Mutating a nanobody against a DUF433 protein

The target is a bacterial DUF433 domain-containing protein.

Target sequence: MARYLRAPKTSAQRLELGQYIVADPKICHGKPTFKGTRIMVWQILEELERGMLVDAIVQAWGGKVSRAAVAESMQLARLSLLDENGRLRHPEPTLAAA

Starting nanobody, numbered sequentially rather than by an antibody scheme: QVQLVESGGGVVQAGGSLRLSCAASGSISSALYLAWYRQAPGNVRRLVAAIITLTKTINYEDSVRGRFTISRDNAENTVSLQMNSLKPEDTAIYYCNVTLFILALGSVRQSWGQGTQVTVSS

This is the structural model for those sequences.
């Protein structure tokens, strides 16, 4: 008899998060990466933070992360940080009282 | 963590309609992936419909395409599933799923509802 499994608290499934970005539990512990690579979105955001130009980032990764993919990484960050009116989103309300 | 509560399930005759609603305790406007899954007795949980925010695409399981419509309402913090032309094989527990990107961690977080039963009698 097949065992009925409860819905897990975390997914073990590959998630398509955008045209270029996935979260695959088998790749980088499920952190967002670019499709077909082990390059994490966080790495691209960090390179932008250091002042690298987009074309330099594309060249540094051998074209594995296109200009459009870099743009999608920035869109993902903006969506997470700001609401539709441009206001900061609040993180989960924990530790705010410290 | 966003809490999700499904509603709108019930018993309906074949050919009927139901609208499921998934209310979120917090904003879903930042959600990257919003979905409905279902689990029939003795089966694994399977994707029914999903919205991918960054591409603005909607994916449906083949067996529900043209009959079911997933939608989101960011102002009301809800994800809905309109189910038309219901068949007995649509009988299942339906689960809402939302995936957020946690910028500070560079990771994703999924939230699941408790489920709502849909029973379609012939």
């Amino acid at each position: 008899m097949a065992r009925y499994l409860r819905a897990p608290k975390t997914s073990a499934q590959r998630l398509e998060l955008g045209q270029y970005i996935v979260a695959d539990p088998k790749i980088c512990h499920g952190k967002p990466t670019f499709k077909g690579t082990r390059i994490m979105v966080w790495q691209i955001l960090e390179e932008l933070e250091r002042g690298m130009l987009v074309d330099a980032i594309v060249q540094a990764w051998g074209g594995k992360v296109s200009r459009a993919a870099v743009a999608e990484s920035m869109q993902l960050a903006r969506l997470s940080l700001l609401d539709e009116n441009g206001r900061l989103r609040h993180p989960e309300p924990t530790l705010a009282a410290a | 963590q966003v809490q999700l509560v499904e509603s709108g399930g019930g018993v309906v005759q074949a050919g009927g309609s139901l609208r499921l609603s998934c209310a979120a305790s917090g904003s879903i406007s930042s959600a990257l992936y919003l979905a409905w899954y279902r689990q029939a007795p003795g089966n694994v949980r399977r994707l029914v419909a999903a919205i991918i925010t960054l591409t603005k695409t909607i994916n449906y399981e083949d067996s529900v395409r043209g009959r079911f419509t997933i939608s989101r309402d960011n102002a009301e913090n809800t994800v809905s599933l309109q189910m038309n032309s219901l068949k007995p094989e649509d009988t299942a527990i339906y689960y809402c799923n939302v995936t957020l990107f946690i910028l500070a961690l560079g990771s994703v977080r999924q939230s699941w509802g408790q489920g709502t039963q849909v029973t379609v009698s012939s």

All structures and binding effects here come from computation, not measurement.

Q: Could Leu103Tyr, in the binder's CDR3 loop, boost affinity for the target?

A: Yes, it is predicted to boost binding. Leucine rests against target Ala77. Tyrosine keeps that contact, reaches target Leu45 and Leu81, and forms a hydrogen bond with target Glu49. A large ring tipped with a hydroxyl seems well suited to this helical surface, where nonpolar side chains lie beside an acidic one. Leu103Tyr joins the baseline, the best design so far, on which the next mutation is made.

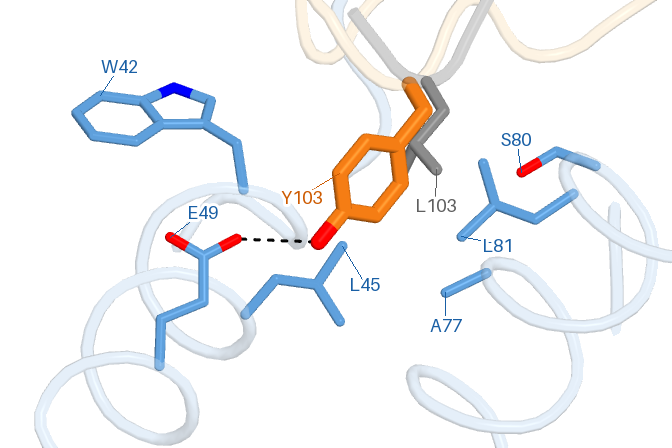
Leu103Tyr, with the old side chain in gray, the new one in orange, and target residues including Leu45, Glu49, Ala77 and Leu81 in blue. These views use one predicted model apiece and draw its polar contacts as dashes; the text goes by what most predictions agree on, which may be fewer bonds.

Q: How would Leu32Arg, in CDR1, change the interaction with the target?

A: It is predicted to weaken it greatly. Leucine sits against target Leu17 and Leu76, whereas the arginine variant yields no reliable model of the complex, so its contacts are unknown. A long, charged side chain is probably hard to accommodate against two leucines, which cannot replace the water it would shed.

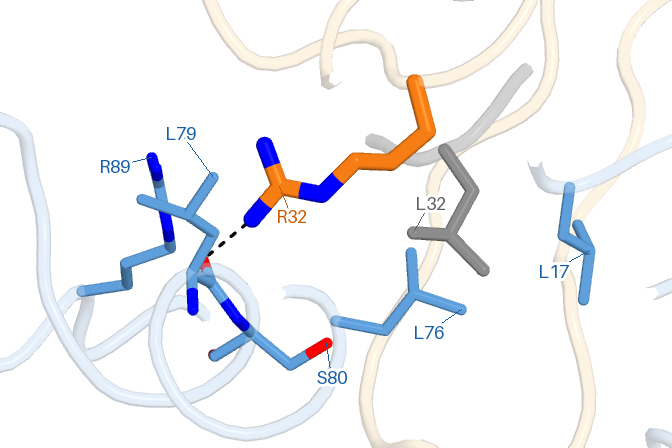
Leu32Arg, shown with target Leu17, Leu76 and Leu79.

Q: Up, down, or flat: where does binding go after Leu32Val?

A: Up, and by a large predicted margin. Valine retains the contacts with target Leu17 and Leu76 and adds Leu79, while binder Phe101 gains a backbone hydrogen bond with target Ser80. Since a shorter side chain makes an extra contact, it may be letting the loops settle more snugly while keeping this spot nonpolar. Leu32Val is carried forward with Leu103Tyr.

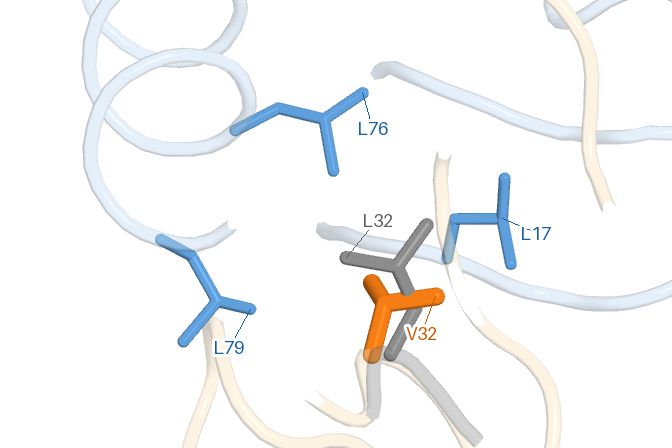
Leu32Val beside target Leu17, Leu76 and Leu79.

Q: Would the CDR3 variant Gly106Phe be preferred over the baseline for engaging the target?

A: No, the baseline is predicted to bind better. Glycine only grazes target Lys31, Pro32 and Trp42, and phenylalanine lies against target Trp42 and Leu45. Other contacts appear too, including a hydrogen bond from binder Ser107 to target Lys31. However, binder Phe101 loses target Leu45, and binder Val108 loses target Pro32. The ring seems to win its place at the expense of its neighbours.

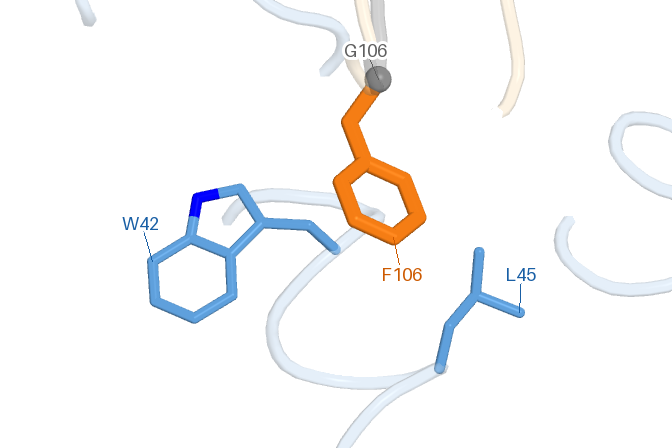
Gly106Phe with target Trp42 and Leu45.

Q: Does Tyr33Pro, in CDR1, sacrifice binding strength?

A: Yes, predicted strength falls. Tyrosine leans on target Leu15, and proline meets Leu17 instead. Binder Val32 parts from target Leu79, binder Ile52 parts from target Leu17, and the backbone hydrogen bond between binder Phe101 and target Ser80 gives way to simple packing. Proline restricts the backbone and lacks an amide hydrogen, which may explain why the disturbance spreads.

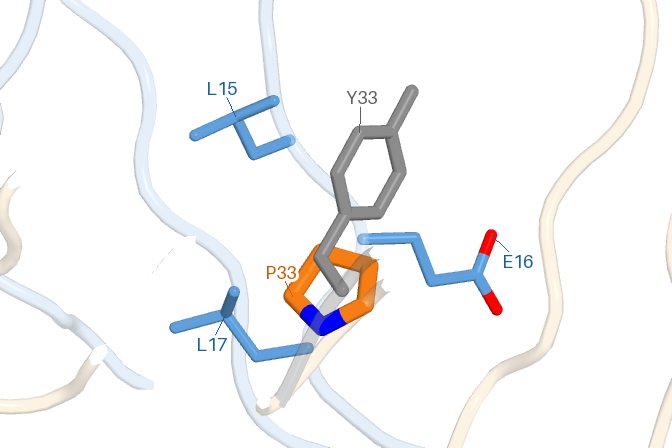
Tyr33Pro alongside target Leu15, Glu16 and Leu17.

Q: Could Leu54Tyr, in CDR2, tighten the binder's hold on the target?

A: No, computed binding drops sharply. Leucine lies along target Glu72, Gln75 and Leu76. Tyrosine keeps these, adds target Leu17 and Leu79, and hydrogen-bonds to the Leu17 backbone. Despite some further gains elsewhere, binder Val32 loses target Leu17, binder Ile52 loses target Glu16, and binder Thr53 loses target Leu79. The larger ring may be crowding out residues that already fit well.

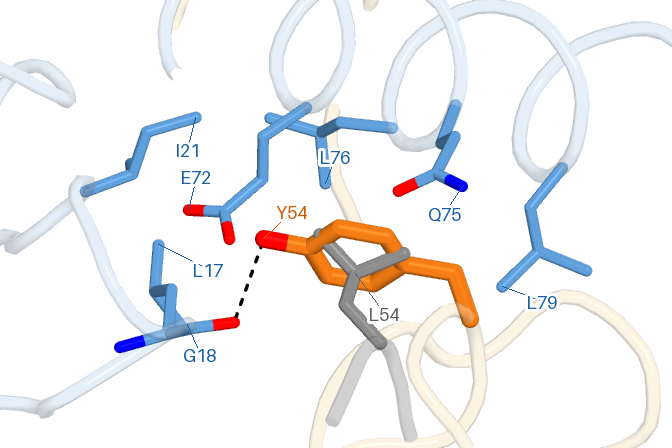
Leu54Tyr among target Leu17, Glu72, Gln75, Leu76 and Leu79.

Q: How would Gly106Pro, in CDR3, affect the interaction?

A: It would weaken it severely, according to the prediction. Proline turns glycine's faint contact with target Trp42 into firmer packing, but binder Leu105 loses its backbone hydrogen bond with target Lys31. As with phenylalanine here, binder Phe101 and Val108 come away from target Leu45 and Pro32, respectively. The loop may need a shape that glycine allows and rigid proline resists.

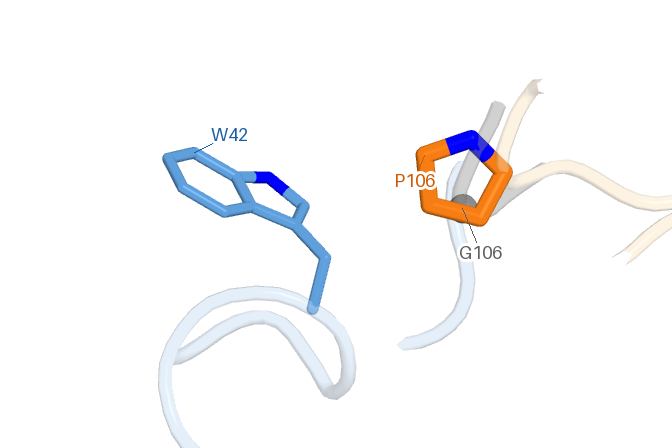
Gly106Pro next to target Trp42.

Q: Is binding up, down, or flat after Gln110Glu in CDR3?

A: Flat, with little predicted difference. Both side chains touch target Leu15, and glutamate also meets target Ser11 and hydrogen-bonds to its backbone. The cost of drawing a charged group partly out of water may cancel the benefit of that bond. The baseline keeps Gln110.

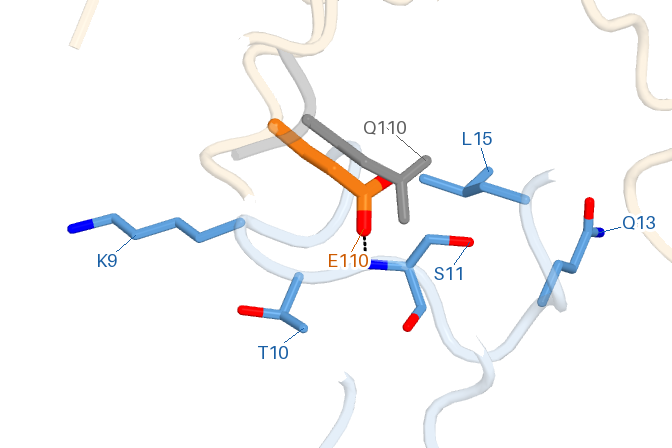
Gln110Glu with target Ser11, Gln13 and Leu15.

Q: Would Ser29Ala, in CDR1, be preferred over the baseline?

A: No, neither is predicted to bind appreciably better. Serine forms a hydrogen bond with target Arg89, while alanine, lacking the hydroxyl, merely brushes target Leu79 and Arg89. That bond appears to contribute little on its own, perhaps because water can stand in for it. The binder retains Ser29.

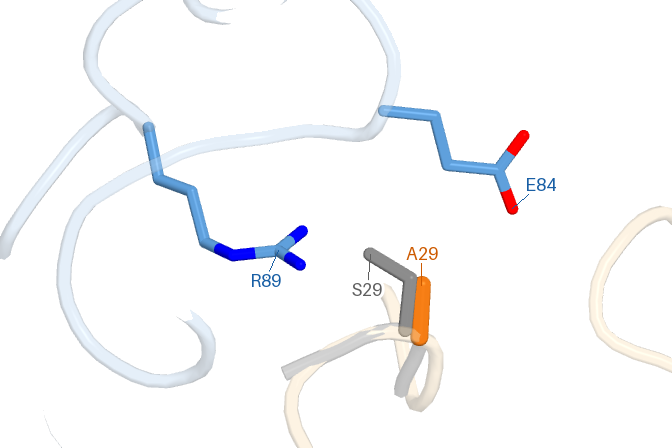
Ser29Ala, shown with target Glu84 and Arg89.

Q: Does Thr55Gly, in CDR2, cost any binding strength?

A: Yes, modelled binding is weaker. Threonine nestles against the target loop at Gly18 and Gln19, and glycine makes no lasting contact with the target. Removing the side chain takes away that packing and may also loosen CDR2.

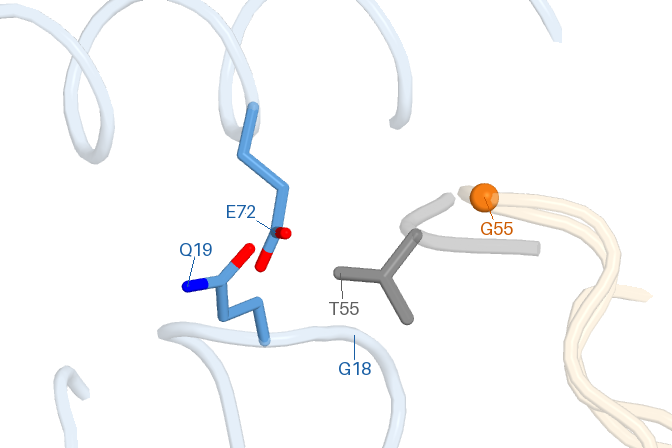
Thr55Gly near target Gly18, Gln19 and Glu72.

Q: Could Phe101Leu, in CDR3, boost affinity?

A: No, it is expected to reduce binding greatly. Phenylalanine spans target Pro32, Leu45 and Leu76, and its backbone hydrogen-bonds with target Ser80. With leucine, the binder cannot be placed on the target with any certainty, leaving no new contacts to compare. Being nonpolar is apparently insufficient here, and the ring's reach and flat shape probably matter.

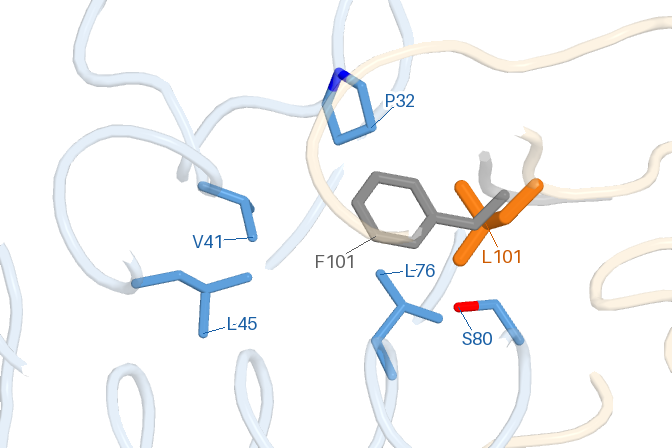
Phe101Leu with target Pro32, Leu45, Leu76 and Ser80.

Q: How would Phe101Gly change the interaction?

A: It would leave it far weaker in the modelled complex. The ring's packing is gone, and glycine only skims target Leu76 and Ser80. The binder shifts on the target: its Tyr33 picks up target Glu16 and Leu17, its Val32 loses target Leu17, and its contacts with target Arg89 rearrange. This suggests that the ring helps set the position of the whole nanobody.

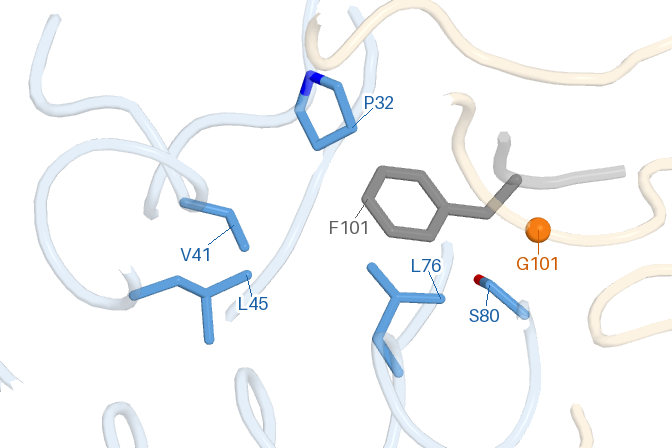
Phe101Gly amid target Pro32, Val41, Leu45, Leu76 and Ser80.

Q: Up, down, or flat: what happens to binding with Gly106Ser in CDR3?

A: Predicted binding goes down. Serine presses on target Trp42, which glycine hardly reaches. Binder Ser107 gains a hydrogen bond with target Lys31, but binder Val108 trades target Pro32 for Leu17, and binder Phe101 again loses target Leu45. Serine, proline and phenylalanine all cost the same Pro32 and Leu45 contacts, so even a small side chain seems to disturb this loop.

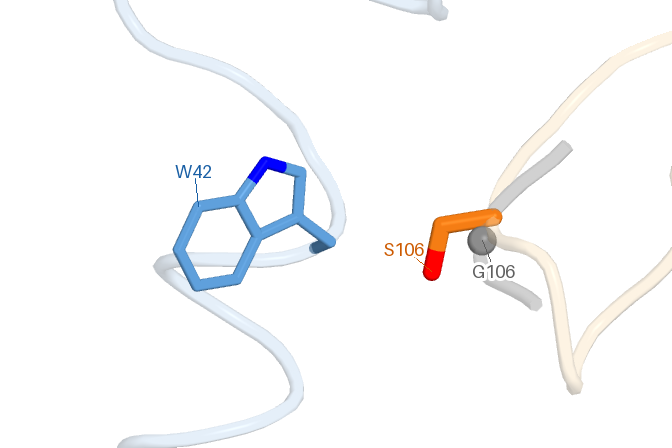
Gly106Ser beside target Trp42.

Q: Would the CDR3 variant Leu100Lys be preferred over the baseline for engaging the target?

A: Yes, it is predicted to bind better. Leucine scarcely meets target Glu92, whereas lysine forms a salt bridge with it. Nearby, binder Ile102 now touches that same glutamate, binder Leu105 meets target Thr94, and binder Arg109 hydrogen-bonds to the backbone of target Pro93. Pairing opposite charges plausibly draws this end of the target against CDR3. Leu100Lys enters the baseline alongside Leu32Val and Leu103Tyr.

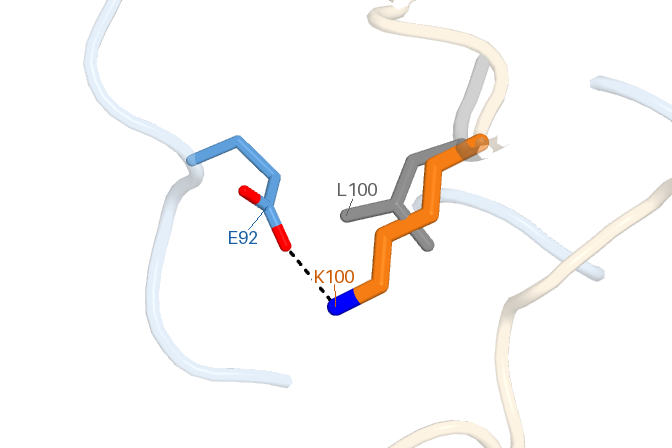
Leu100Lys with target Glu92.

Q: Does Ser27Asp, in CDR1, sacrifice binding strength?

A: No, predicted strength stays about the same. Serine has only a glancing contact with target Arg89, and aspartate makes a salt bridge to it. Binder Thr99 and Lys100 also gain packing against target Leu15 and Glu92, respectively. The contacts do not explain why this brings no benefit, although salt bridges exposed to water are often worth little. Ser27 stays in the baseline.

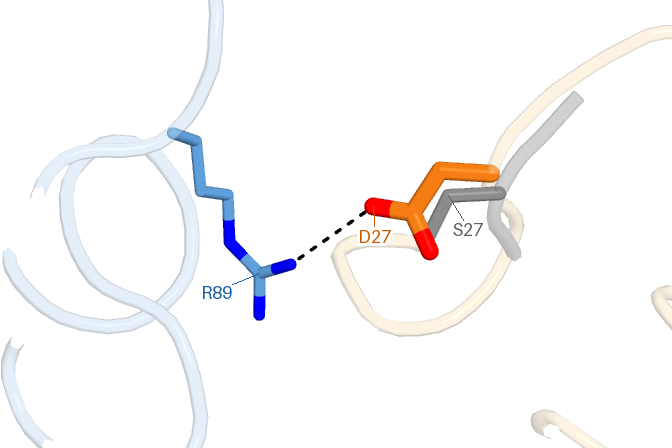
Ser27Asp next to target Arg89.

Q: Could Ser30Tyr, also in CDR1, raise the binder's affinity?

A: No, predicted affinity falls steeply. Serine rests on target Arg89. Tyrosine instead lies against target Leu79, Leu82, Asp83 and Glu84, hydrogen-bonding to the backbone of Asp83 and Glu84. Meanwhile, binder Val32 loses target Leu17, and binder Ser29 and Phe101 lose their respective hydrogen bonds with target Arg89 and Ser80. Making room for the ring may unsettle more valuable interactions than it supplies.

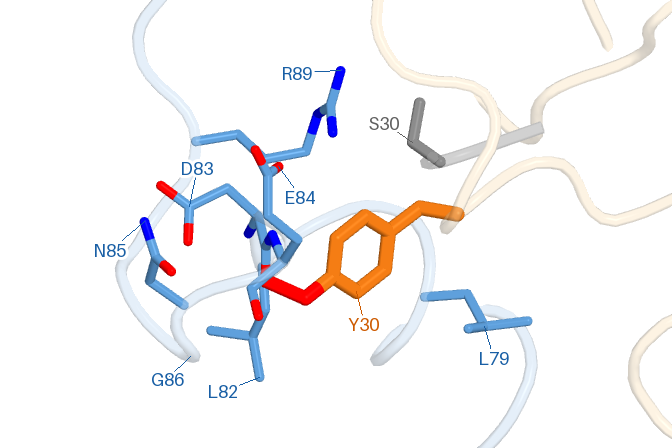
Ser30Tyr among target Leu79, Leu82, Asp83, Glu84 and Arg89.

Q: How would Ser27Leu, in CDR1, alter the interaction?

A: It is computed to weaken it greatly. Where serine just brushes target Arg89, leucine settles against target Asn85 and Gly86. Binder Ser29 and Ser30 both lose target Arg89, with Ser30 meeting target Leu82 instead, and binder Val32 loses target Leu79. Since aspartate is tolerated here, the likely trouble is a bulkier, nonpolar side chain changing how CDR1 meets the target loop.

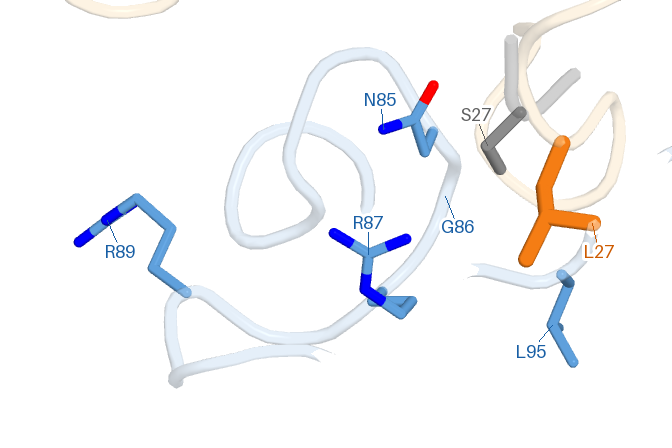
Ser27Leu near target Asn85, Gly86 and Arg89.

Q: Does binding go up, go down, or stay flat after Phe101His in CDR3?

A: Down, by a wide predicted margin. Histidine touches target Ser80 but lacks phenylalanine's contacts with target Pro32, Leu45 and Leu76. The binder moves and makes some new contacts, but its Tyr103 loses target Leu81, its Ile102 loses target Glu92, and its framework Arg45 loses a backbone hydrogen bond with target Gln13. A smaller, more polar ring seems a poor match for this nonpolar site.

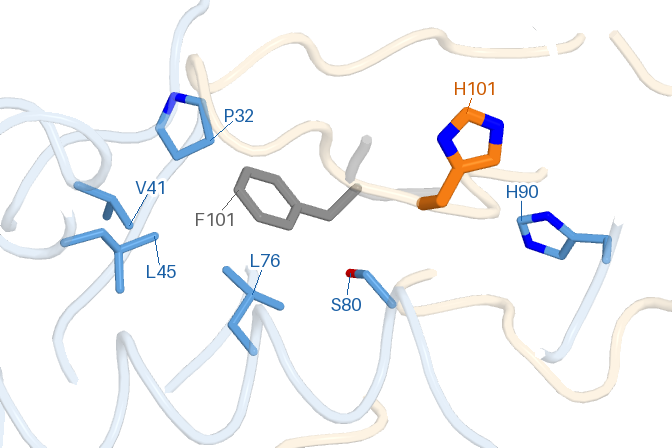
Phe101His, shown with target Pro32, Leu45, Leu76 and Ser80.

The best design overall combines Leu32Val, Leu100Lys and Leu103Tyr. It is predicted to bind far better than the starting nanobody, and its interface is modelled with confidence.

Final sequence: QVQLVESGGGVVQAGGSLRLSCAASGSISSAVYLAWYRQAPGNVRRLVAAIITLTKTINYEDSVRGRFTISRDNAENTVSLQMNSLKPEDTAIYYCNVTKFIYALGSVRQSWGQGTQVTVSS

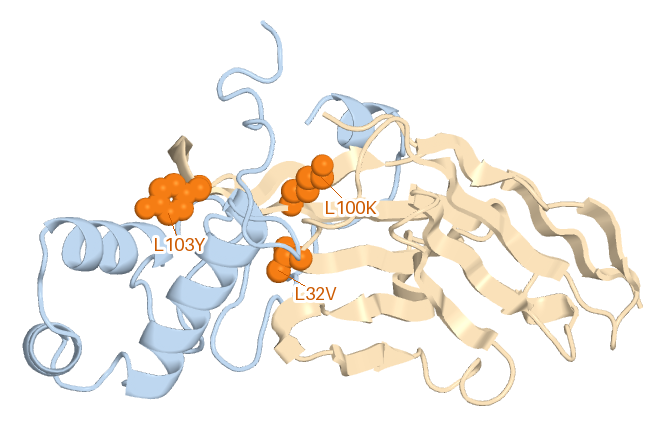
The whole final complex, with the target in pale blue, the binder in pale orange, and the side chains from Leu32Val, Leu100Lys and Leu103Tyr as orange spheres.

For this target, the predictions favor a closely fitted nonpolar interface built around binder Phe101, whose ring covers target Pro32, Leu45 and Leu76. They favor compact valine at binder position 32, against target Leu17, Leu76 and Leu79; tyrosine at 103, combining packing with a hydrogen bond to target Glu49; and positively charged lysine at 100, opposite target Glu92. Binder Tyr33, Leu54, Thr55 and Gly106 each fare better than the replacements tried, while Ser27Asp, Ser29Ala and Gln110Glu make little predicted difference.

In the binder, the predictions argue against arginine at 32, smaller or more polar residues at 101, proline at 33, removing the side chain at 55 and adding one at 106. They also disfavor the bulk of leucine at 27 and of tyrosine at 30 or 54. New contacts tend to help predicted binding only when the existing packing around them survives.